A lysine near the end of a helix stands out on this target, a PPC domain-containing protein. It brings a positive charge to a patch otherwise rich in glutamates, and a 64-residue helical minibinder is modelled against it.

The target sequence: MFKLKNIHVFRIPSGEEIVSYINEYAEKHGIEAGMLSIIGSLENVEIGYYDRGLNKYVAKTFPGTYELVSGNGNISLKEGKPMAHIHVVIGDRNYNAHAGHLVKATVYVAEVVILEFEGDKKLVREHMGGDLWLWRTSEE

The starting binder: MVTEQDFDDLAAEVERLPLSPEARKALLVMIRGRRGLYFGDPSTDEQIRAAYARLRRAIRRALQ

Modelled complex:
Amino acid sequence: MFKLKNIHVFRIPSGEEIVSYINEYAEKHGIEAGMLSIIGSLENVEIGYYDRGLNKYVAKTFPGTYELVSGNGNISLKEGKPMAHIHVVIGDRNYNAHAGHLVKATVYVAEVVILEFEGDKKLVREHMGGDLWLWRTSEE
Amino acid sequence: MVTEQDFDDLAAEVERLPLSPEARKALLVMIRGRRGLYFGDPSTDEQIRAAYARLRRAIRRALQ
């Protein structure tokens, strides 16, 4: 069982790489489990898609500027360190959407809310083969 | 003990290294952002040392 601990509300400085900054923020504040929400504007967004035939992520880069319409994800431990796993919807100037696993992007604006969890167990990702690092099921 | 000056010295080192303009810019933003993050609120010496080590690894990767 997890309970809500701290609520973190912050803006990522312009020019930062969004994923690495969130991971560093989590490291600094000892966030081992949580949920996150992000909106803003990003540049040169790299989005991944898990290709089940190849058993790996295939990435595409979207050069230029995009609205970060939705950034949704979680924080958990991977090899003992906090790791943000984020899926996004980005919008282009024609209001078309592109979506997937956020690999990296340069921040123009990013407003972040993290709901930090605390509980009796650690929330841990385990390697399941290929590029998959998954939480354990509750059956254990 | 790693200090704010050590982060400033690291940025100065990056200015002199044989890096692409893009890699140099990204590393400088990262160093300055991490400096702000770890010295803006109280952090332990261990946390600061670990953050500094991560920055040095990022620089080494960029030189490869």

That lysine is the target's K28, and the binder's D41, P42, S43 and Q47 all hydrogen-bond to it. Along the binder's second helix, V29, R34, L37 and Y38 cover the target from G15 to K28, while R54 reaches from the third helix to target E24.

Every structure here, and every verdict on whether binding goes up, goes down or holds, is computed rather than measured. Each mutant is made from the best design so far, the incumbent, and compared with it.

The first mutant carries D41S, in the binder's loop, where the aspartate meets target K28 only through a backbone hydrogen bond. Predicted binding is stronger, and this becomes the incumbent. Serine keeps that bond and adds another to K28. Aspartate might seem the natural partner for lysine, but a small hydroxyl apparently suits the geometry better.

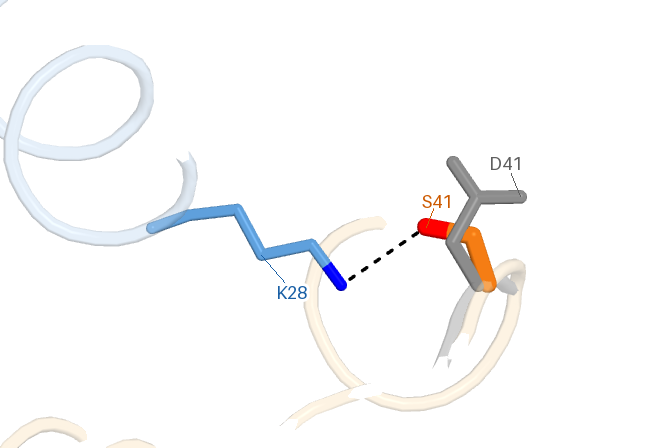
D41S beside target K28, with the old side chain in gray, the new one in orange and the target in blue. In every panel, a dashed line is a polar contact in that particular model; a bond that most other predictions lack is treated as absent in the text.

Next come G33S and A51V. The glycine only grazes target E16, and the alanine only grazes target E24. The pair is predicted to strengthen binding, and both are kept. S33 rests against target P13 and E16 and hydrogen-bonds to E16, while binder L37 picks up target Y21 and loses a backbone bond to K28. V51 stays marginal, so serine is the likelier contributor, though neither substitution is tested alone.

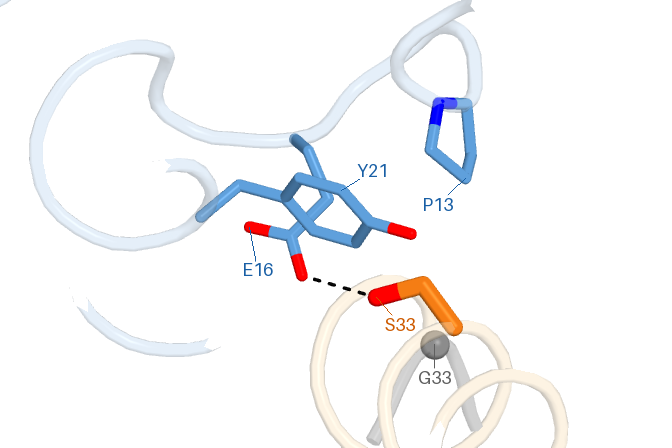
G33S with target P13, E16 and Y21.

V29I, M30R and D45P arrive together. V29 lies against target G15 and E16, M30 brushes E16, and D45 has no lasting contact with the target. This mutant scores far below the incumbent. I29 keeps valine's partners, R30 lightly touches target E16 and S20, and P45 stays clear. Binder L37 loses target Y21, but these small differences hardly explain so large a drop.

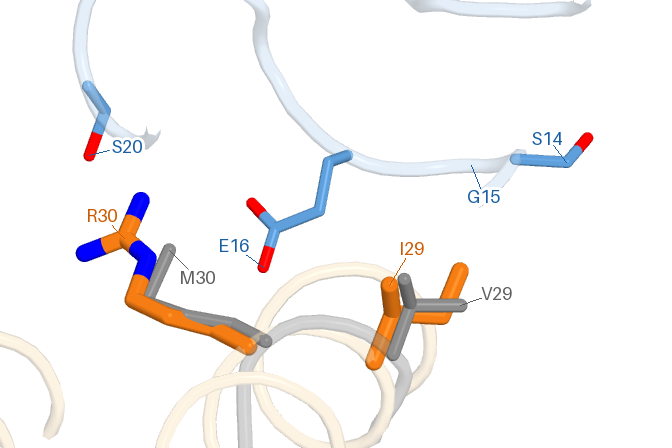
V29I and M30R near target S14, G15, E16 and S20.

Another mutant combines M30R and D45P with G36E. Of the old residues, only M30 reaches the target, faintly, at E16. Predicted binding is stronger, and all three substitutions join the incumbent. R30 skims target E16, E17 and S20, while E36 and P45 make no steady contact. Arginine may complement the acidic surface, and proline may settle the start of the third helix, but the credit cannot be divided.

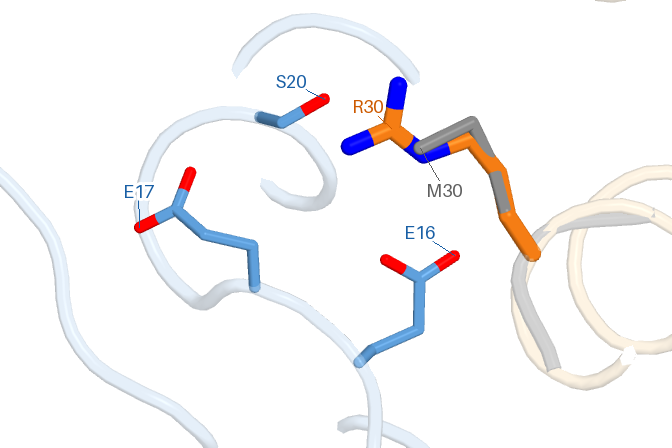
M30R with target E16, E17 and S20.

V29I now appears alone, adding one carbon to the valine that sits on target G15 and E16. Predicted binding is about the same, so the incumbent stays. Isoleucine touches the same two residues. Since it is tolerated here, the earlier triple's drop seems to depend on the combination of residues.

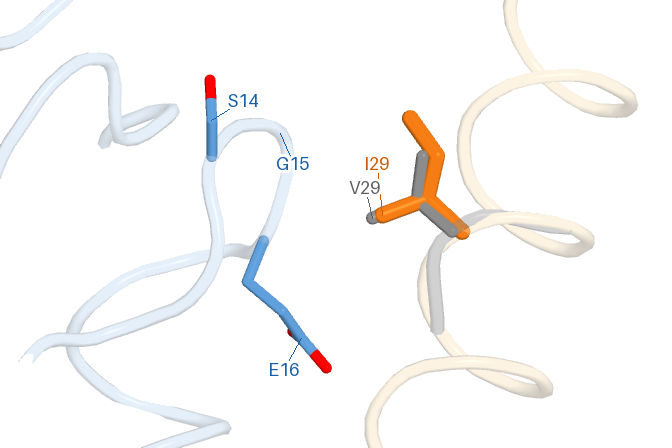
V29I against target S14, G15 and E16.

R34H and R54A replace two arginines. R34 forms salt bridges with target E16 and E24 and a hydrogen bond with S20. R54 also pairs with E24, though it lies near the target's positively charged K81. Predicted binding is far weaker, and the binder can no longer be placed with confidence. Removing two positive charges from a glutamate-rich site is the probable cause.

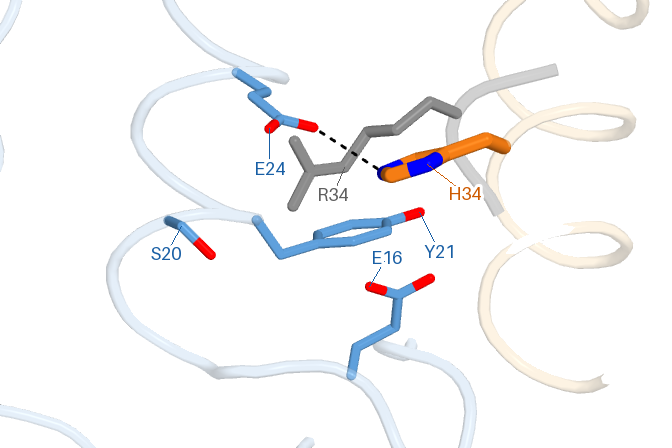
R34H with target E16, S20, Y21 and E24.

R34Q changes only the arginine that spans target E16, S20 and E24. The mutant scores far below the incumbent and has no reliable docked arrangement. Glutamine can still donate hydrogen bonds, but it is shorter and neutral, which suggests that polarity alone is not enough here, even with binder R54 in place.

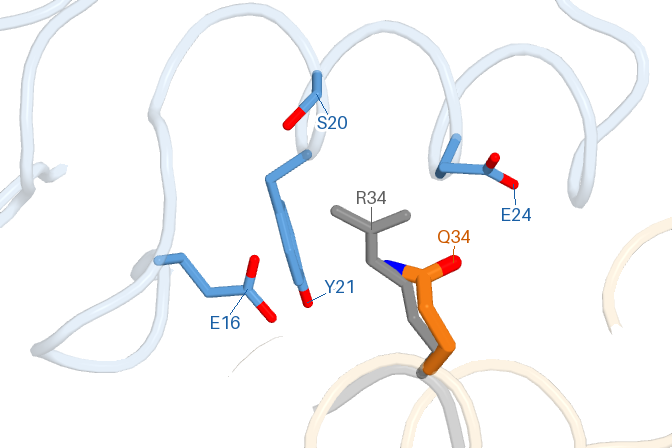
R34Q among target E16, S20, Y21 and E24.

V29L puts leucine where valine meets target G15 and E16. The substitution is predicted to weaken binding greatly. Leucine retains both partners, but binder S33 loses its contact with target P13. Valine and isoleucine both branch next to the backbone, whereas leucine branches one carbon farther out, so shape may matter more than size against this target loop.

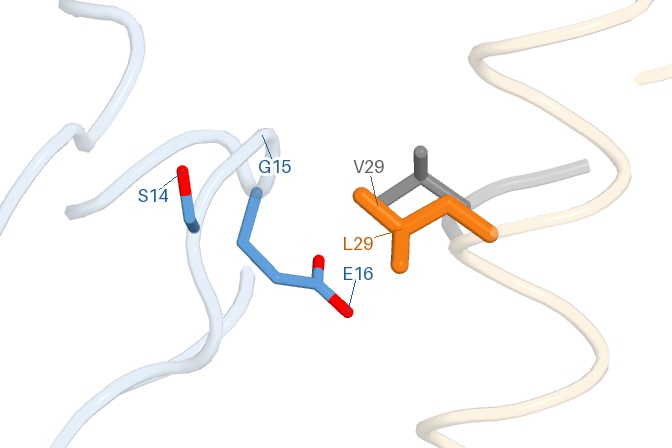
V29L beside target S14, G15 and E16.

R34N is paired with Y38S. The arginine bridges target E16 and E24, and the tyrosine hydrogen-bonds to E24 while leaning on E24 and K28. Predicted binding falls far below the incumbent's, with no trustworthy model of the complex. Both new side chains are much shorter and plausibly leave target E24 short of partners.

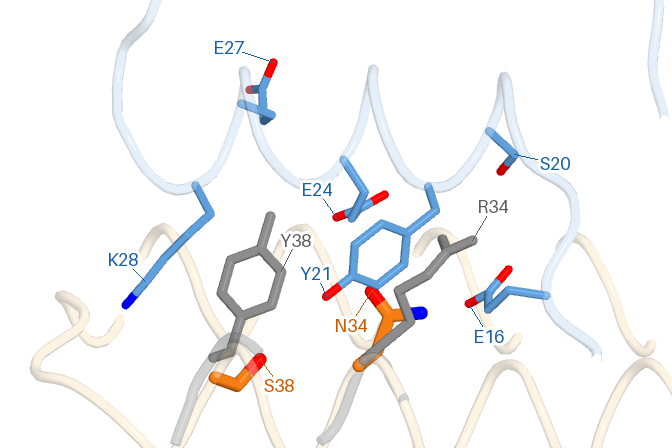
R34N and Y38S laid onto the incumbent's pose, with target E16, S20, Y21, E24, E27 and K28.

L37Q, S41D and R54P alter three parts of the binder. L37 nestles against target E24, Y25 and K28, S41 hydrogen-bonds to K28, and R54 pairs with E24. The result is far weaker predicted binding and an uncertain placement. Each change is suspect: glutamine makes a hydrophobic contact polar, aspartate undoes an earlier gain, and proline removes a charge while probably disrupting the middle of a helix.

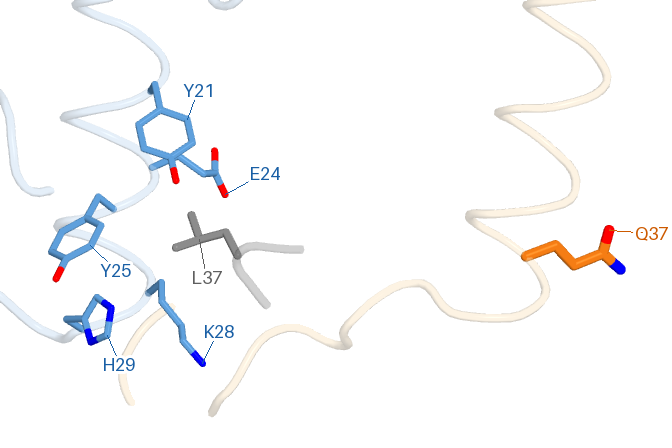
L37Q overlaid on the incumbent's pose, near target Y21, E24, Y25, K28 and H29.

R34N by itself shortens the side chain that links target E16, S20 and E24. It scores far below the incumbent. Asparagine manages only a hydrogen bond to E16, and the binder shifts. Its R30 settles onto target P13, G15 and E16, while its V29 leaves G15 and E16 and its S33 loses the bond to E16. The arginine's salt bridges therefore seem to hold the whole helix in register.

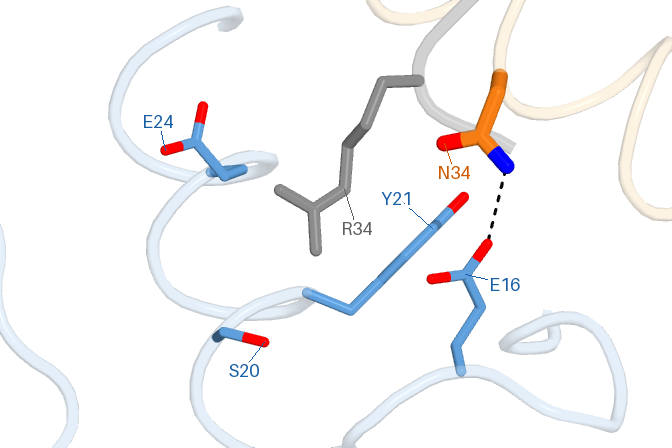
R34N with target E16, S20, Y21 and E24.

R32V comes with S41D. R32 has no steady partner on the target, whereas S41 holds target K28 through both backbone and side-chain hydrogen bonds. Predicted binding is weaker. Aspartate retains just the backbone bond, mirroring the first mutant and supporting a role for the serine hydroxyl, although R32V may contribute too.

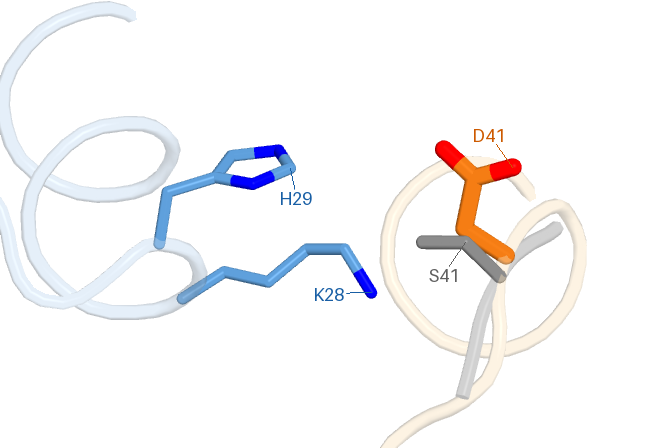
S41D next to target K28 and H29.

R30I and S43Q change an arginine that skims target E16, E17 and S20 and a serine that hydrogen-bonds to target K28. Together they are predicted to weaken binding sharply, and no dependable pose emerges. Isoleucine gives up a charge near the glutamates, and glutamine may be too long for the loop's fit around the lysine. Either could be responsible.

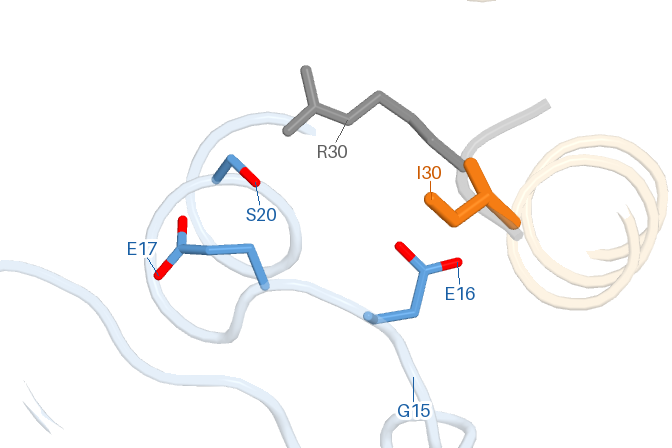
R30I near target G15, E16, E17 and S20.

V29R, S33W and R34W put large side chains along the second helix. All three old residues contact target E16, with V29 also on G15, S33 on P13, and R34 on S20 and E24. This mutant scores far below the incumbent and cannot be docked convincingly. Crowding against the target loop and the loss of salt bridges are both reasonable explanations.

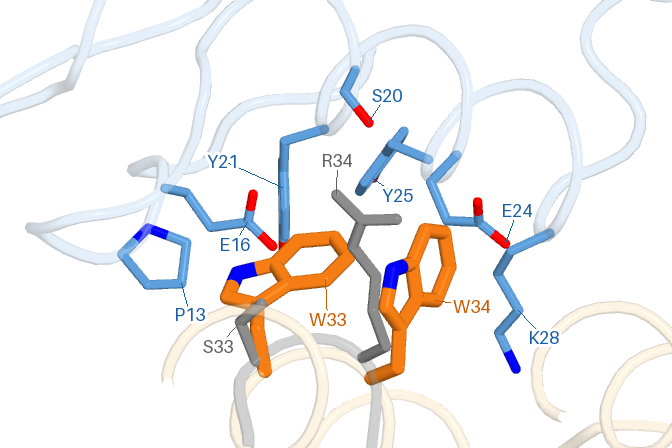
S33W and R34W laid onto the incumbent's pose, with target P13, E16, S20, Y21, E24, Y25 and K28.

V29A, R34N and R54Q trim the valine on target G15 and E16 and both arginines that pair with target E24. Predicted binding is much weaker, and the binder's position is unresolved. R34N alone already causes a large drop, so this says little about the other two substitutions.

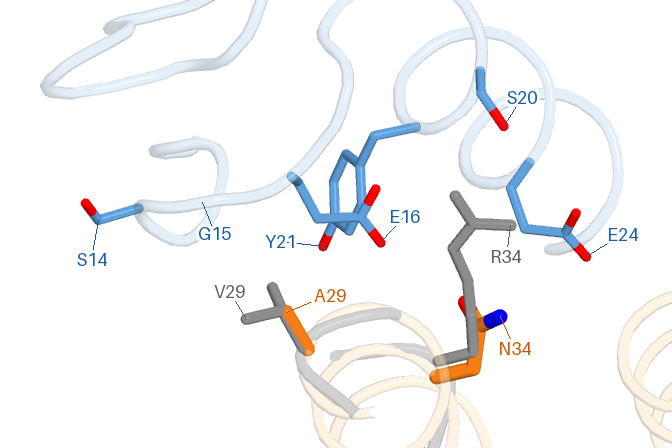
V29A and R34N overlaid on the incumbent's pose, with target S14, G15, E16, S20, Y21 and E24.

S43T adds a methyl group to a loop serine that hydrogen-bonds to target K28. The mutant scores below the incumbent. Threonine makes only glancing contact with the lysine, and binder S41 and P42 lose their backbone bonds to it, though binder L37 regains one. The extra branch appears to disturb a closely fitted loop even though the hydroxyl remains.

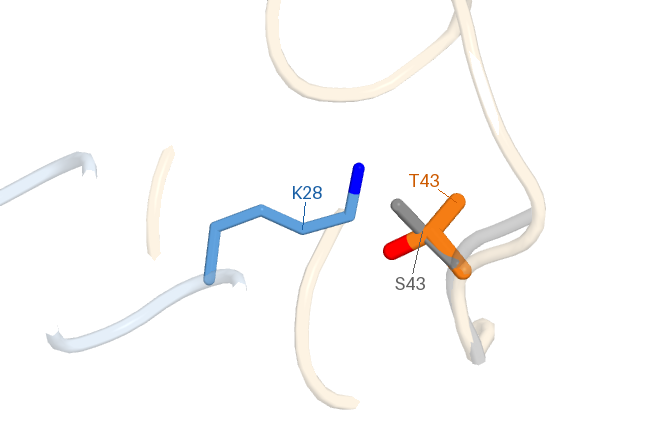
S43T beside target K28.

R34E and L37I change the arginine between target E16 and E24 and the leucine against target E24, Y25 and K28. Predicted binding is far weaker, with no credible pose. A negative charge between two glutamates would be expected to repel them, and the effect of isoleucine cannot be separated from that.

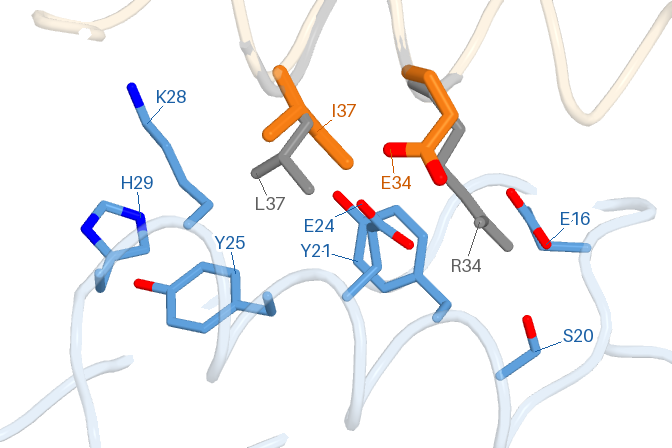
R34E and L37I laid onto the incumbent's pose, with target E16, S20, Y21, E24, Y25, K28 and H29.

The best design overall is the fourth mutant, which carries M30R, G33S, G36E, D41S, D45P and A51V. Its predicted binding is far stronger than the starting binder's, and its interface is modelled with confidence.

Its sequence: MVTEQDFDDLAAEVERLPLSPEARKALLVRIRSRRELYFGSPSTPEQIRAVYARLRRAIRRALQ

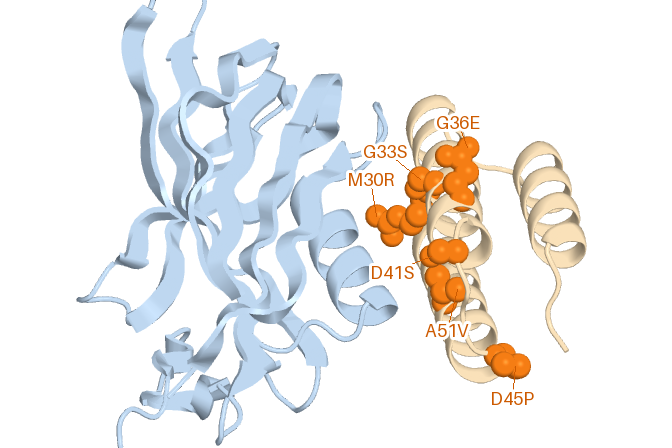
The final complex, with the target in pale blue, the binder in pale orange and the side chains that differ from the start as orange spheres.

Above all, the predictions favor a long, positively charged side chain between the target's E16 and E24. Binder R34 provides it, and every mutant that replaces it scores far lower. Binder Y38 and R54 also engage E24, and L37 offers a hydrophobic surface to target E24, Y25 and K28, though these three are only ever changed alongside other residues. Against the target loop from P13 to E16, the models prefer valine or isoleucine to leucine at binder position 29. A small hydrogen-bonding serine at 33 and an arginine at 30 each belong to a favored combination.

Around target K28, the predictions favor a binder loop with serines at 41 and 43, whose hydroxyls meet the lysine while leaving the backbone bonds intact. They argue against aspartate at 41, added bulk at 43, and above all a shorter, neutral or acidic residue at 34.